Researcher: The target is 3-hydroxyanthranilate 3,4-dioxygenase from Basidiomycota: MLSPPLNIPKWLKENGHLLQPPVNNKCIYDGGDFTVMLVGGPNSRNDYHLNETGEWFYQLKGAMTLKVIDNSKVGERVKTNEGLEAVAVTGGEFREITIDEGEMFLLPGNTPHNPCRYSDTVGIVIERVRPGTAVDRLRWYCQNPEHASPTIIREVSFHCLDLGTQLKPLINEWMTKAELRVCPECGKEAEAK

The starting nanobody, numbered sequentially along its chain, is: QVQLQESGGGLVQAGGSLRLSCAASGSSVEDNIMTWYRQAPGKQREWVATMYSEVDIEYASSVEGRFTLSRDNAKNTVYLQMNSLKPEDTAVYYCNLLRGNDFYWGQGTQVTVSS

A model of the two together, with the target as the first chain:
């Protein structure tokens, strides 16, 4: 049965509180091939996400900053620590992309990214429902400026079934276990968030 | 059955302090996400602060540096210490517990800051 068209301004008047912490987002459509989410803020996280499929961003109200690793090398498939097979994504450089109100941006698959969102902002994010073999990853990078290229401290892979239930335990583990935050290359302890 | 009871509101002069309490029963404050919201007359509910965990506490920019969220697991209670209060902090303050996808709300406690 088809749902009626959704009026976003009306929805925001009635439900905008769902775009505040702790939830910050609401999946509006989860119908088959795509998910469509309304997303608010603020957030304060330092994890980067790797999605093998692309993500589309649009800012309906206010700006966001999308931190990415630009110009990464996408290599052959490798076995992750969790025993899953995913393409290698290495190298590149840190970059920040501002998406201003009224702007849209298409992030290609396998681009590590950290969406930074602010109070009183509203965005739309569209993602594919993952193919059955797709592997998502969370990554944390060392912020030591002496590294020649972005250096990974920790990476965790999983098959994405429900990001809401799968991401938070991984992020909480990073935040609470200092031993996970020690850079294997320089020994520096990264921040929890 | 989850129940939340706020207390500690009242009338205070600008520059003053109050400590709000939210006592929970039927669920643990330690195991769940605890949030304070506030609502002034004629305005939409505004997020104030969230405790995701002992090490992950976030504040709205309007209150950061002035408000502190804490908890006492033995008493199953969260606290909102509000310092340097301003007239614009006047609102009903609501405690919220999020367990999975379920929101549980208290009845609210009135904070009034006079100039």
């Amino acid at each position: 049965m088809l749902s009626p068209p959704l009026n976003i301004p009306k929805w925001l008047k009635e439900n905008g509180h769902l775009l505040q912490p702790p939830v910050n987002n609401k999946c509006i459509y989860d119908g088959g091939d795509f998910t469509v989410m309304l997303v608010g803020g603020p957030n304060s996280r330092n994890d980067y996400h790797l999605n093998e499929t692309g993500e589309w961003f649009y800012q309906l109200k206010g700006a966001m900053t999308l931190k990415v690793i630009d110009n990464s090398k996408v290599g052959e498939r490798v076995k992750t620590n969790e025993g899953l097979e995913a393409v290698a994504v290495t190298g590149g450089e840190f970059r920040e992309i501002t998406i201003d109100e009224g702007e849209m941006f298409l992030l290609p698959g396998n681009t590590p990214h950290n969406p930074c969102r602010y109070s009183d902002t509203v965005g739309i994010v569209i993602e594919r429902v993952r193919p059955g073999t797709a592997v998502d990853r969370l990554r944390w990078y060392c912020q030591n400026p002496e590294h020649a290229s972005p250096t990974i401290i920790r990476e965790v892979s999983f098959h994405c079934l429900d990001l809401g239930t799968q991401l938070k335990p991984l992020i909480n583990e990073w935040m609470t276990k200092a031993e996970l935050r020690v850079c294997p290359e320089c020994g520096k302890e990264a921040e929890a968030k | 059955q989850v129940q939340l009871q706020e207390s500690g509101g009242g009338l205070v002069q600008a520059g003053g302090s109050l400590r709000l309490s939210c006592a929970a029963s039927g669920s643990s404050v330690e195991d769940n996400i605890m949030t304070w919201y506030r609502q002034a007359p004629g305005k939409q509910r505004e997020w104030v602060a969230t405790m995701y965990s002992e090490v992950d506490i976030e504040y709205a920019s309007s209150v950061e540096g002035r408000f502190t969220l804490s908890r006492d697991n033995a008493k199953n209670t969260v606290y909102l210490q509000m310092n340097s209060l301003k007239p614009e902090d006047t609102a009903v303050y609501y405690c919220n517990l999020l367990r999975g996808n379920d929101f549980y709300w208290g009845q609210g406690t009135q904070v009034t800051v006079s100039s």

Modeller: Every structure and binding effect here is a computed prediction, not a measurement.

Researcher: What happens with Asp56 to Gly plus Ile57 to Tyr, in the binder's CDR2? Asp56 rests against target Met175 and forms a salt bridge with target Lys193, to which Ile57's backbone hydrogen-bonds.

Modeller: This mutant is computed to be unfavorable. Gly56 has no lasting contact and Tyr57 only grazes Lys193. Losing both polar links to that lysine probably outweighs a new backbone hydrogen bond from binder Trp47 to target Gln20.

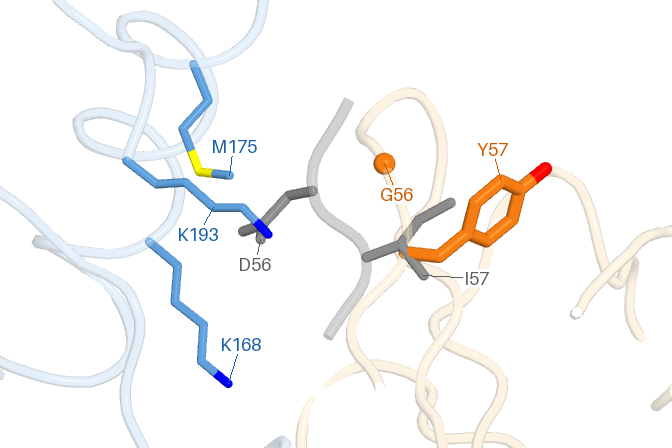
Asp56 to Gly and Ile57 to Tyr near Lys168, Met175 and Lys193, with old side chains gray, new ones orange and target residues blue. Each close-up shows one of several predicted models, with close polar atoms joined by dashes; a bond that most other predictions lack is treated as absent in the text.

Researcher: And Val29 to Ile with Ile33 to Thr, in CDR1? Val29 has no steady contact, while Ile33 lies against target Pro22.

Modeller: The computed effect is neutral, so the starting design remains the incumbent, the best so far. Ile29 stays disengaged. Thr33 keeps the Pro22 contact and hydrogen-bonds to target Lys168, perhaps trading nonpolar surface for a polar link.

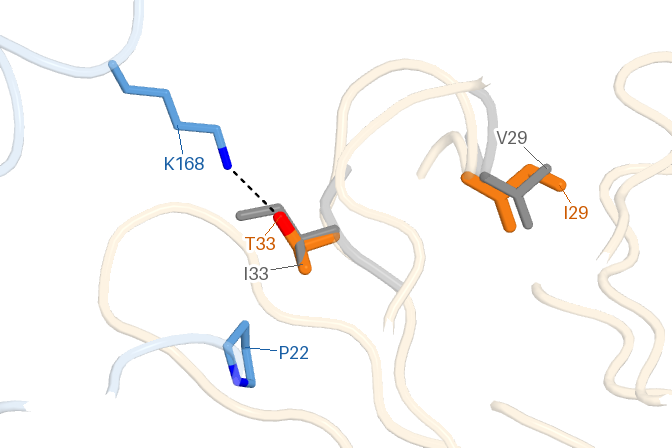
Ile33 to Thr and Val29 to Ile, with target Pro22 and Lys168.

Researcher: Suppose we pair Ile33 to Val with Phe103 to Glu, in CDR3, where the ring meets target Val23?

Modeller: That is computed to be unfavorable. Val33 still reaches Pro22, but Glu103 finds no partner. A charge near nonpolar Val23 may be costly, though either mutation could be responsible.

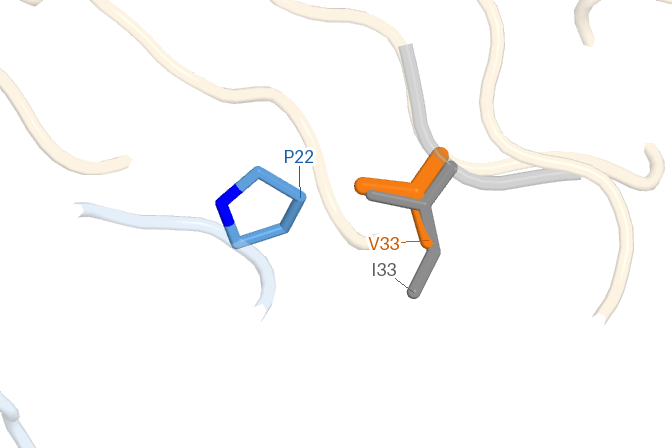
Ile33 to Val beside target Pro22.

Researcher: What about Tyr52 to Gly and Asp56 to Glu? Tyr52 sits against Pro22, and Asp56 contacts Met175 and Lys193.

Modeller: The pair is computed to be strongly unfavorable, and no reliable binding pose emerges. Glycine may leave a gap beside the proline, and the longer acid may fit Lys193 poorly.

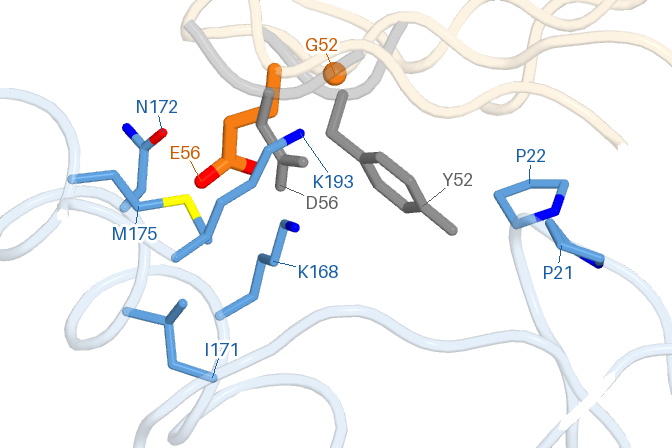
Asp56 to Glu and Tyr52 to Gly laid onto the earlier pose, near target Pro22, Met175 and Lys193.

Researcher: Take Tyr52 to Leu with Leu98 to Ile, in CDR3. Both original residues touch Pro22.

Modeller: This too is computed to be very unfavorable, leaving the complex uncertain. Both replacements are hydrophobic, so shape may matter: a flat aromatic ring suits proline in a way leucine cannot copy.

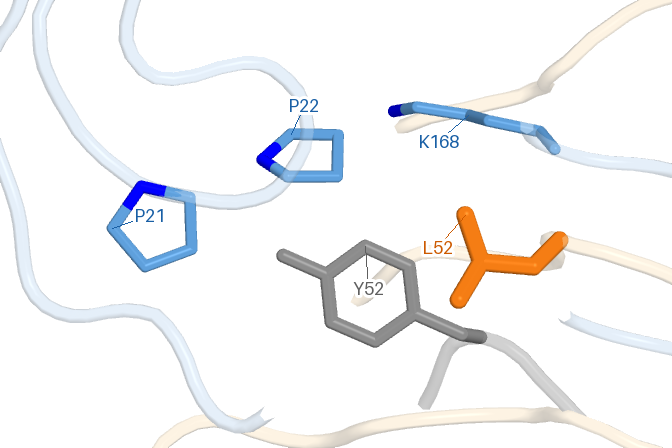
Tyr52 to Leu, with target Pro21, Pro22 and Lys168.

Researcher: How does Glu58 to Asp fare alongside Leu98 to Gln? Glu58 hydrogen-bonds to the backbone of target Ser44, and Leu98 contacts Pro22.

Modeller: It is computed to be highly unfavorable, with no trustworthy pose. Aspartate may fall short of its partner, while glutamine brings a polar amide to a nonpolar contact.

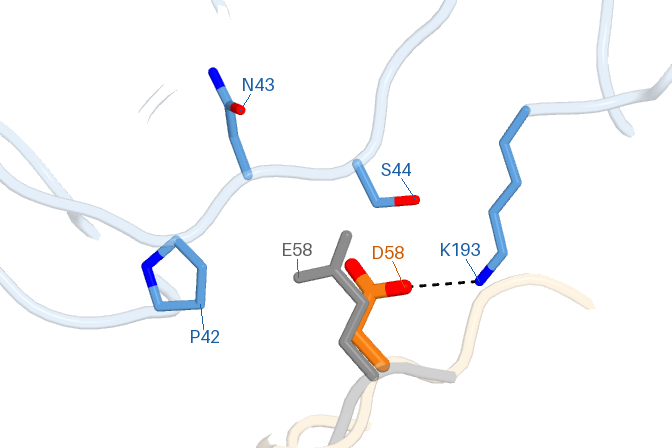
Glu58 to Asp near target Pro42, Asn43, Ser44 and Lys193.

Researcher: And Tyr52 to Trp plus Phe103 to Leu, replacing the rings against Pro22 and Val23?

Modeller: The mutant is computed to be unfavorable. Trp52 still covers Pro22, Leu103 only brushes Val23, and Trp47 gains the backbone bond to Gln20. The bulkier ring may fit less well, but the contacts give no clear cause.

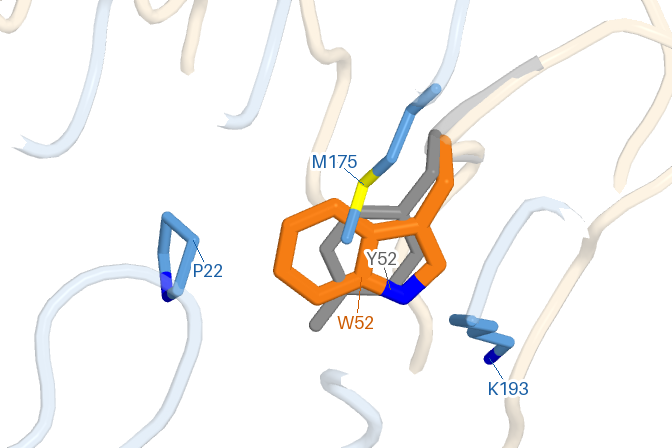
Tyr52 to Trp near target Pro22, Met175 and Lys193, with the old binder laid onto the new pose.

Researcher: Consider Thr50 to Val and Ser53 to Asn, in CDR2. Thr50 just skims target Pro21 and Pro22, and Ser53 hardly reaches target Asn172.

Modeller: This pair is computed to be favorable and becomes the incumbent. Val50 settles against both prolines, probably because a methyl suits them better than a hydroxyl. The longer Asn53 hydrogen-bonds to Asn172 and meets Thr176 on the same target helix. Either mutation, or both, could supply the gain.

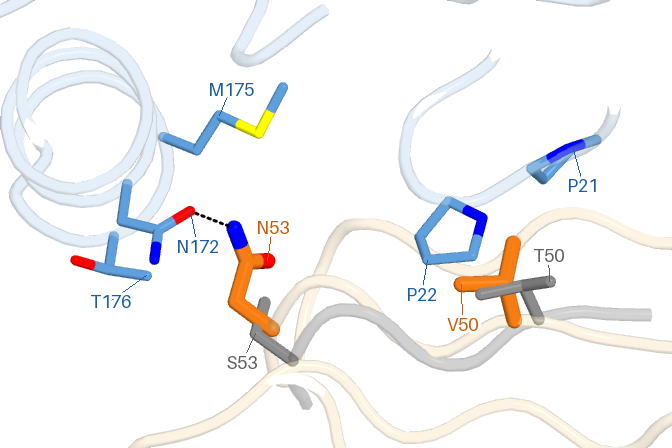
Thr50 to Val and Ser53 to Asn, with target Pro21, Pro22, Asn172 and Thr176.

Researcher: On that background, what of Ile33 to Leu with Gly100 to Pro? Ile33 now touches Pro22 and Lys168, and Gly100, in CDR3, grazes target Thr165.

Modeller: They are computed to be strongly unfavorable, and the binder cannot be placed reliably. Proline may forbid a loop shape that glycine allows, and leucine's different branching could contribute.

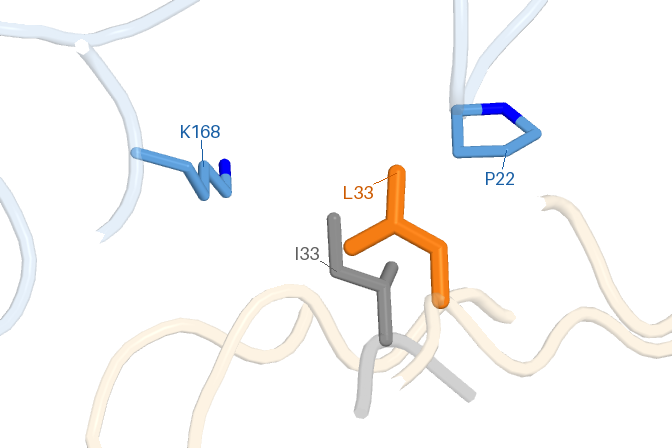
Ile33 to Leu beside target Pro22 and Lys168.

Researcher: What about Thr35 to Phe and Gly100 to Ile? Thr35, in CDR1, contacts Pro22, and Gly100 lies at the edge of Thr165.

Modeller: Again the computed effect is very unfavorable, with no dependable pose. Both mutations add considerable bulk where there may be little room.

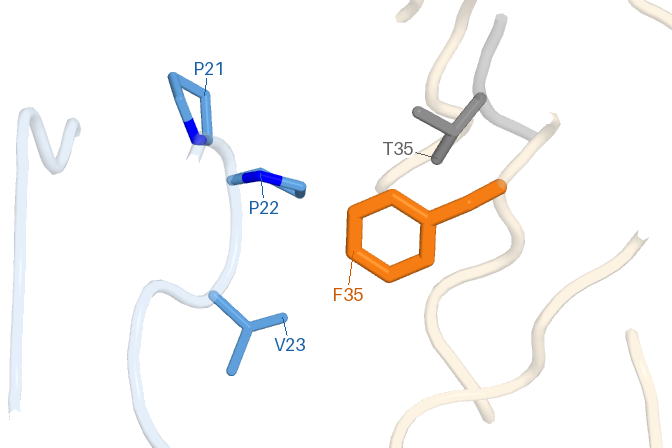
Thr35 to Phe near target Pro21, Pro22 and Val23.

Researcher: Then Tyr52 to Asp with Phe103 to Ile? Tyr52 here rests on Pro22 and hydrogen-bonds to its backbone, while Phe103 meets Val23.

Modeller: That is computed to be unfavorable. Asp52 makes a salt bridge with Lys168 and a hydrogen bond to Asn172, and Ile103 brushes target Leu18 and Val23. The new polar links apparently fail to make up for the tyrosine lost from Pro22, although Ile103 may share the cost.

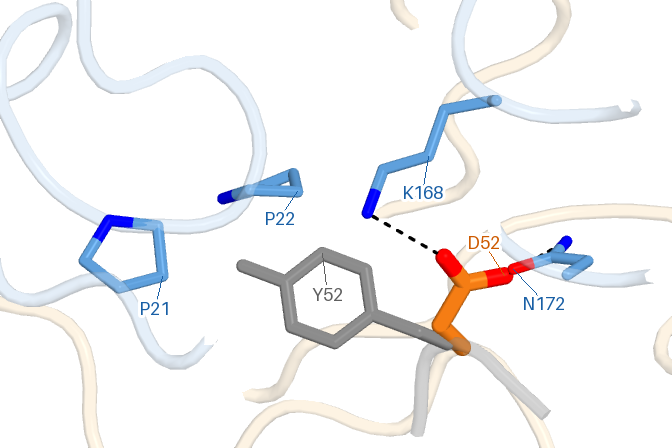
Tyr52 to Asp, with target Pro22, Lys168 and Asn172.

Researcher: And Thr35 to Ser plus Phe103 to Ser, shrinking side chains that contact Pro22 and Val23?

Modeller: This is computed to be neutral, and the incumbent stays. Ser35 only skims Pro22 and Ser103 loses contact. The Phe103 ring therefore looks dispensable, so its removal alone is unlikely to explain the earlier setbacks.

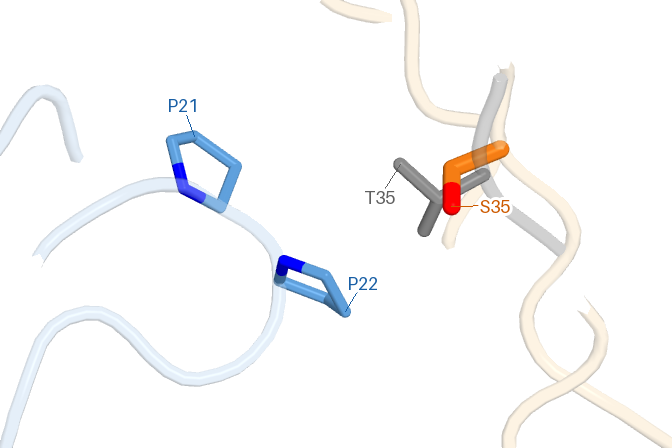
Thr35 to Ser beside target Pro21 and Pro22.

Researcher: Suppose Ile33 to Leu comes with Ile57 to Met? Ile33 touches Pro22 and Lys168, and Ile57's backbone bonds to Lys193.

Modeller: The combination is computed to be unfavorable. Met57 keeps that bond, but Leu33 hardly reaches either partner. Binder Glu54 gains contact with Thr176, and Glu58 with target Pro42 and Asn43, without rescuing it. Position 33 may prefer branching next to the backbone, as in isoleucine or threonine.

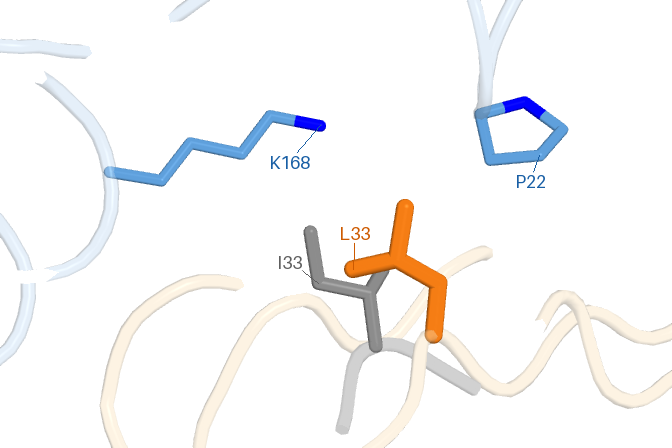
Ile33 to Leu, with target Pro22 and Lys168.

Researcher: How about Asn53 to Thr and Glu58 to Lys? Asn53 bonds to Asn172 and touches Thr176, and Glu58 now forms a salt bridge with Lys193.

Modeller: They are computed to be highly unfavorable. Thr53 keeps the hydrogen bond but not the Thr176 contact. Lys58 merely grazes Ser44, and Asp56 loses its salt bridge as well. A positive charge near Lys193 probably disrupts both acidic links.

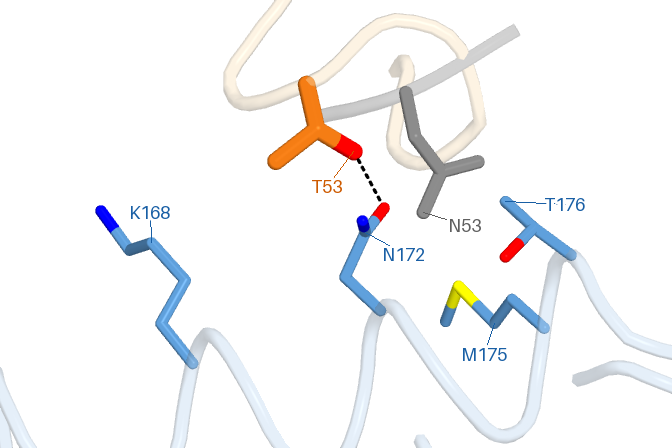
Asn53 to Thr near target Asn172, Met175 and Thr176.

Researcher: What happens with Leu98 to Val and Phe103 to Gln, where the old residues lie against Pro22 and Val23?

Modeller: This mutant is computed to be favorable and takes over as the incumbent. Val98 only brushes Pro22 and Lys168, and Gln103 scarcely touches Val23. Elsewhere, binder Tyr37 now packs against Pro22, Asn53 against Asn172 and Glu54 against Thr176. Less bulk in CDR3 may let the rest of the binder seat more closely.

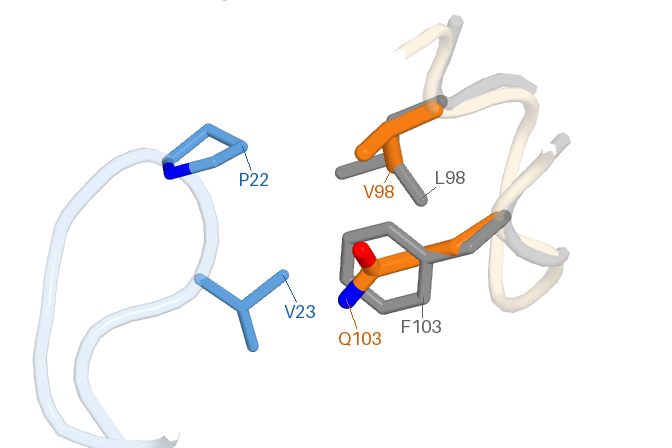
Leu98 to Val and Phe103 to Gln, with target Pro22 and Val23.

Researcher: And Glu54 to Ser with Gln103 to Phe? Glu54, in CDR2, rests on Thr176, while Gln103 grazes Val23.

Modeller: The computed result is neutral, leaving the incumbent in place. Phe103 regains Val23, Ser54 only skims Thr176, and Tyr37 loses its packing against Pro22. These shifts may cancel, or each may matter little.

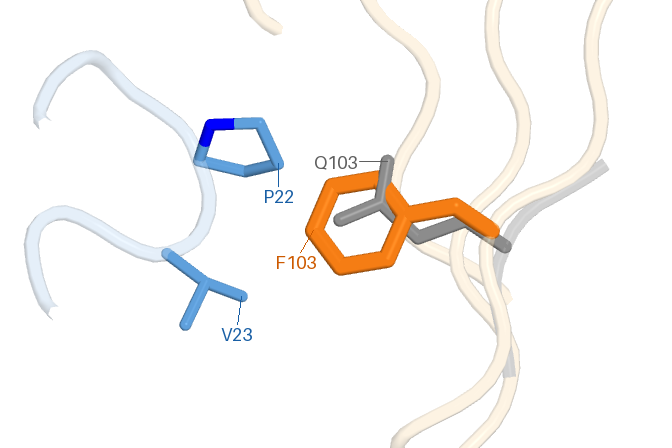
Gln103 to Phe beside target Pro22 and Val23.

Researcher: Take Thr35 to Leu with Asn53 to Leu. Thr35 contacts Pro22, and Asn53 both packs against Asn172 and hydrogen-bonds to it.

Modeller: That is computed to be strongly unfavorable, and no credible pose remains. Leu53 cannot make the side-chain hydrogen bond, and Leu35 may crowd the proline.

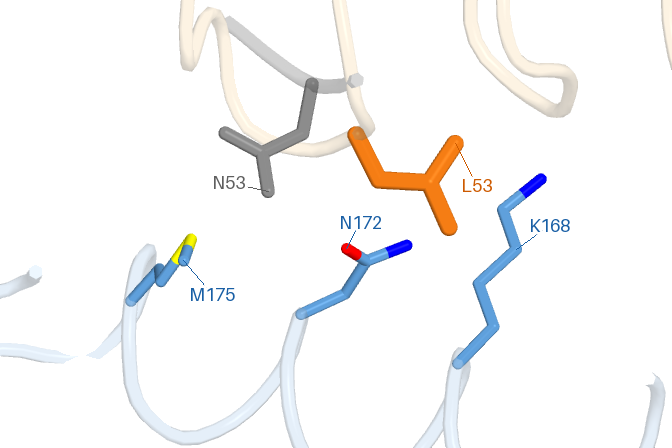
Asn53 to Leu laid onto the earlier pose, near target Lys168, Asn172 and Met175.

Researcher: What about Thr35 to Val and Asn96 to Val? Thr35 rests on Pro22, which Asn96, in CDR3, only just reaches.

Modeller: The pair is computed to be unfavorable. Val35 keeps its contact, Val96 has none, and Tyr52 regains its bond to Pro22's backbone. However, Tyr37 and Asn53 lose their packing, and binder Arg45 loses its backbone hydrogen bond to Gln20. The two polar side chains may help position their neighbors.

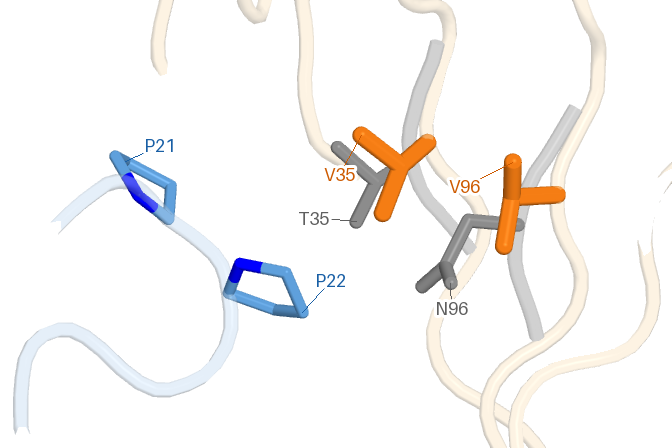
Thr35 to Val and Asn96 to Val, with target Pro21 and Pro22.

Researcher: Which design is best overall?

Modeller: The one carrying Thr50 to Val, Ser53 to Asn, Leu98 to Val and Phe103 to Gln. It is computed to be far more favorable than the start, with moderate confidence in its interface: QVQLQESGGGLVQAGGSLRLSCAASGSSVEDNIMTWYRQAPGKQREWVAVMYNEVDIEYASSVEGRFTLSRDNAKNTVYLQMNSLKPEDTAVYYCNLVRGNDQYWGQGTQVTVSS

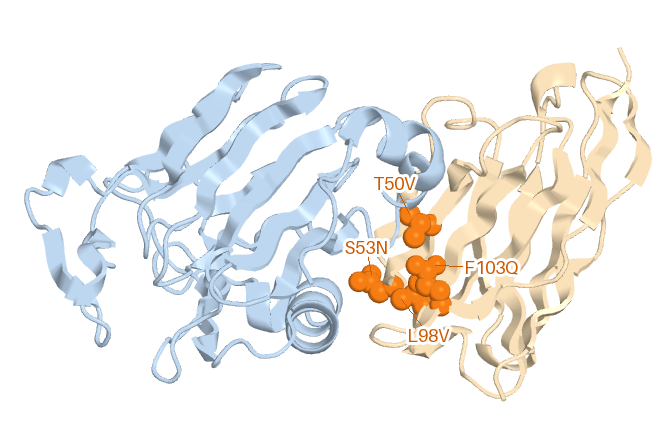
The final complex, with the target pale blue, the binder pale orange and side chains that differ from the start as orange spheres.

Researcher: So what does this target want from a binder?

Modeller: The predictions favor a close fit around the target's Gln20 to Pro22 loop. Binder framework residues Tyr37, Arg45 and Trp47 hydrogen-bond there, while Pro22 is enclosed by tyrosine at 52, valine at 50, isoleucine or threonine at 33 and a small polar residue at 35. On the target helix, they favor a hydrogen-bonding residue at 53, preferably asparagine, facing Asn172, with Val55 and Asp56 against Met175. Lys193 calls for the acids Asp56 and Glu58. In CDR3, valine at 98 with glutamine at 103 does well, and 103 needs no ring.

Because mutations come in pairs, the warnings are inferences: avoid bulk at 35, leucine at 33, a positive charge at 58, and replacing Tyr52 or Gly100.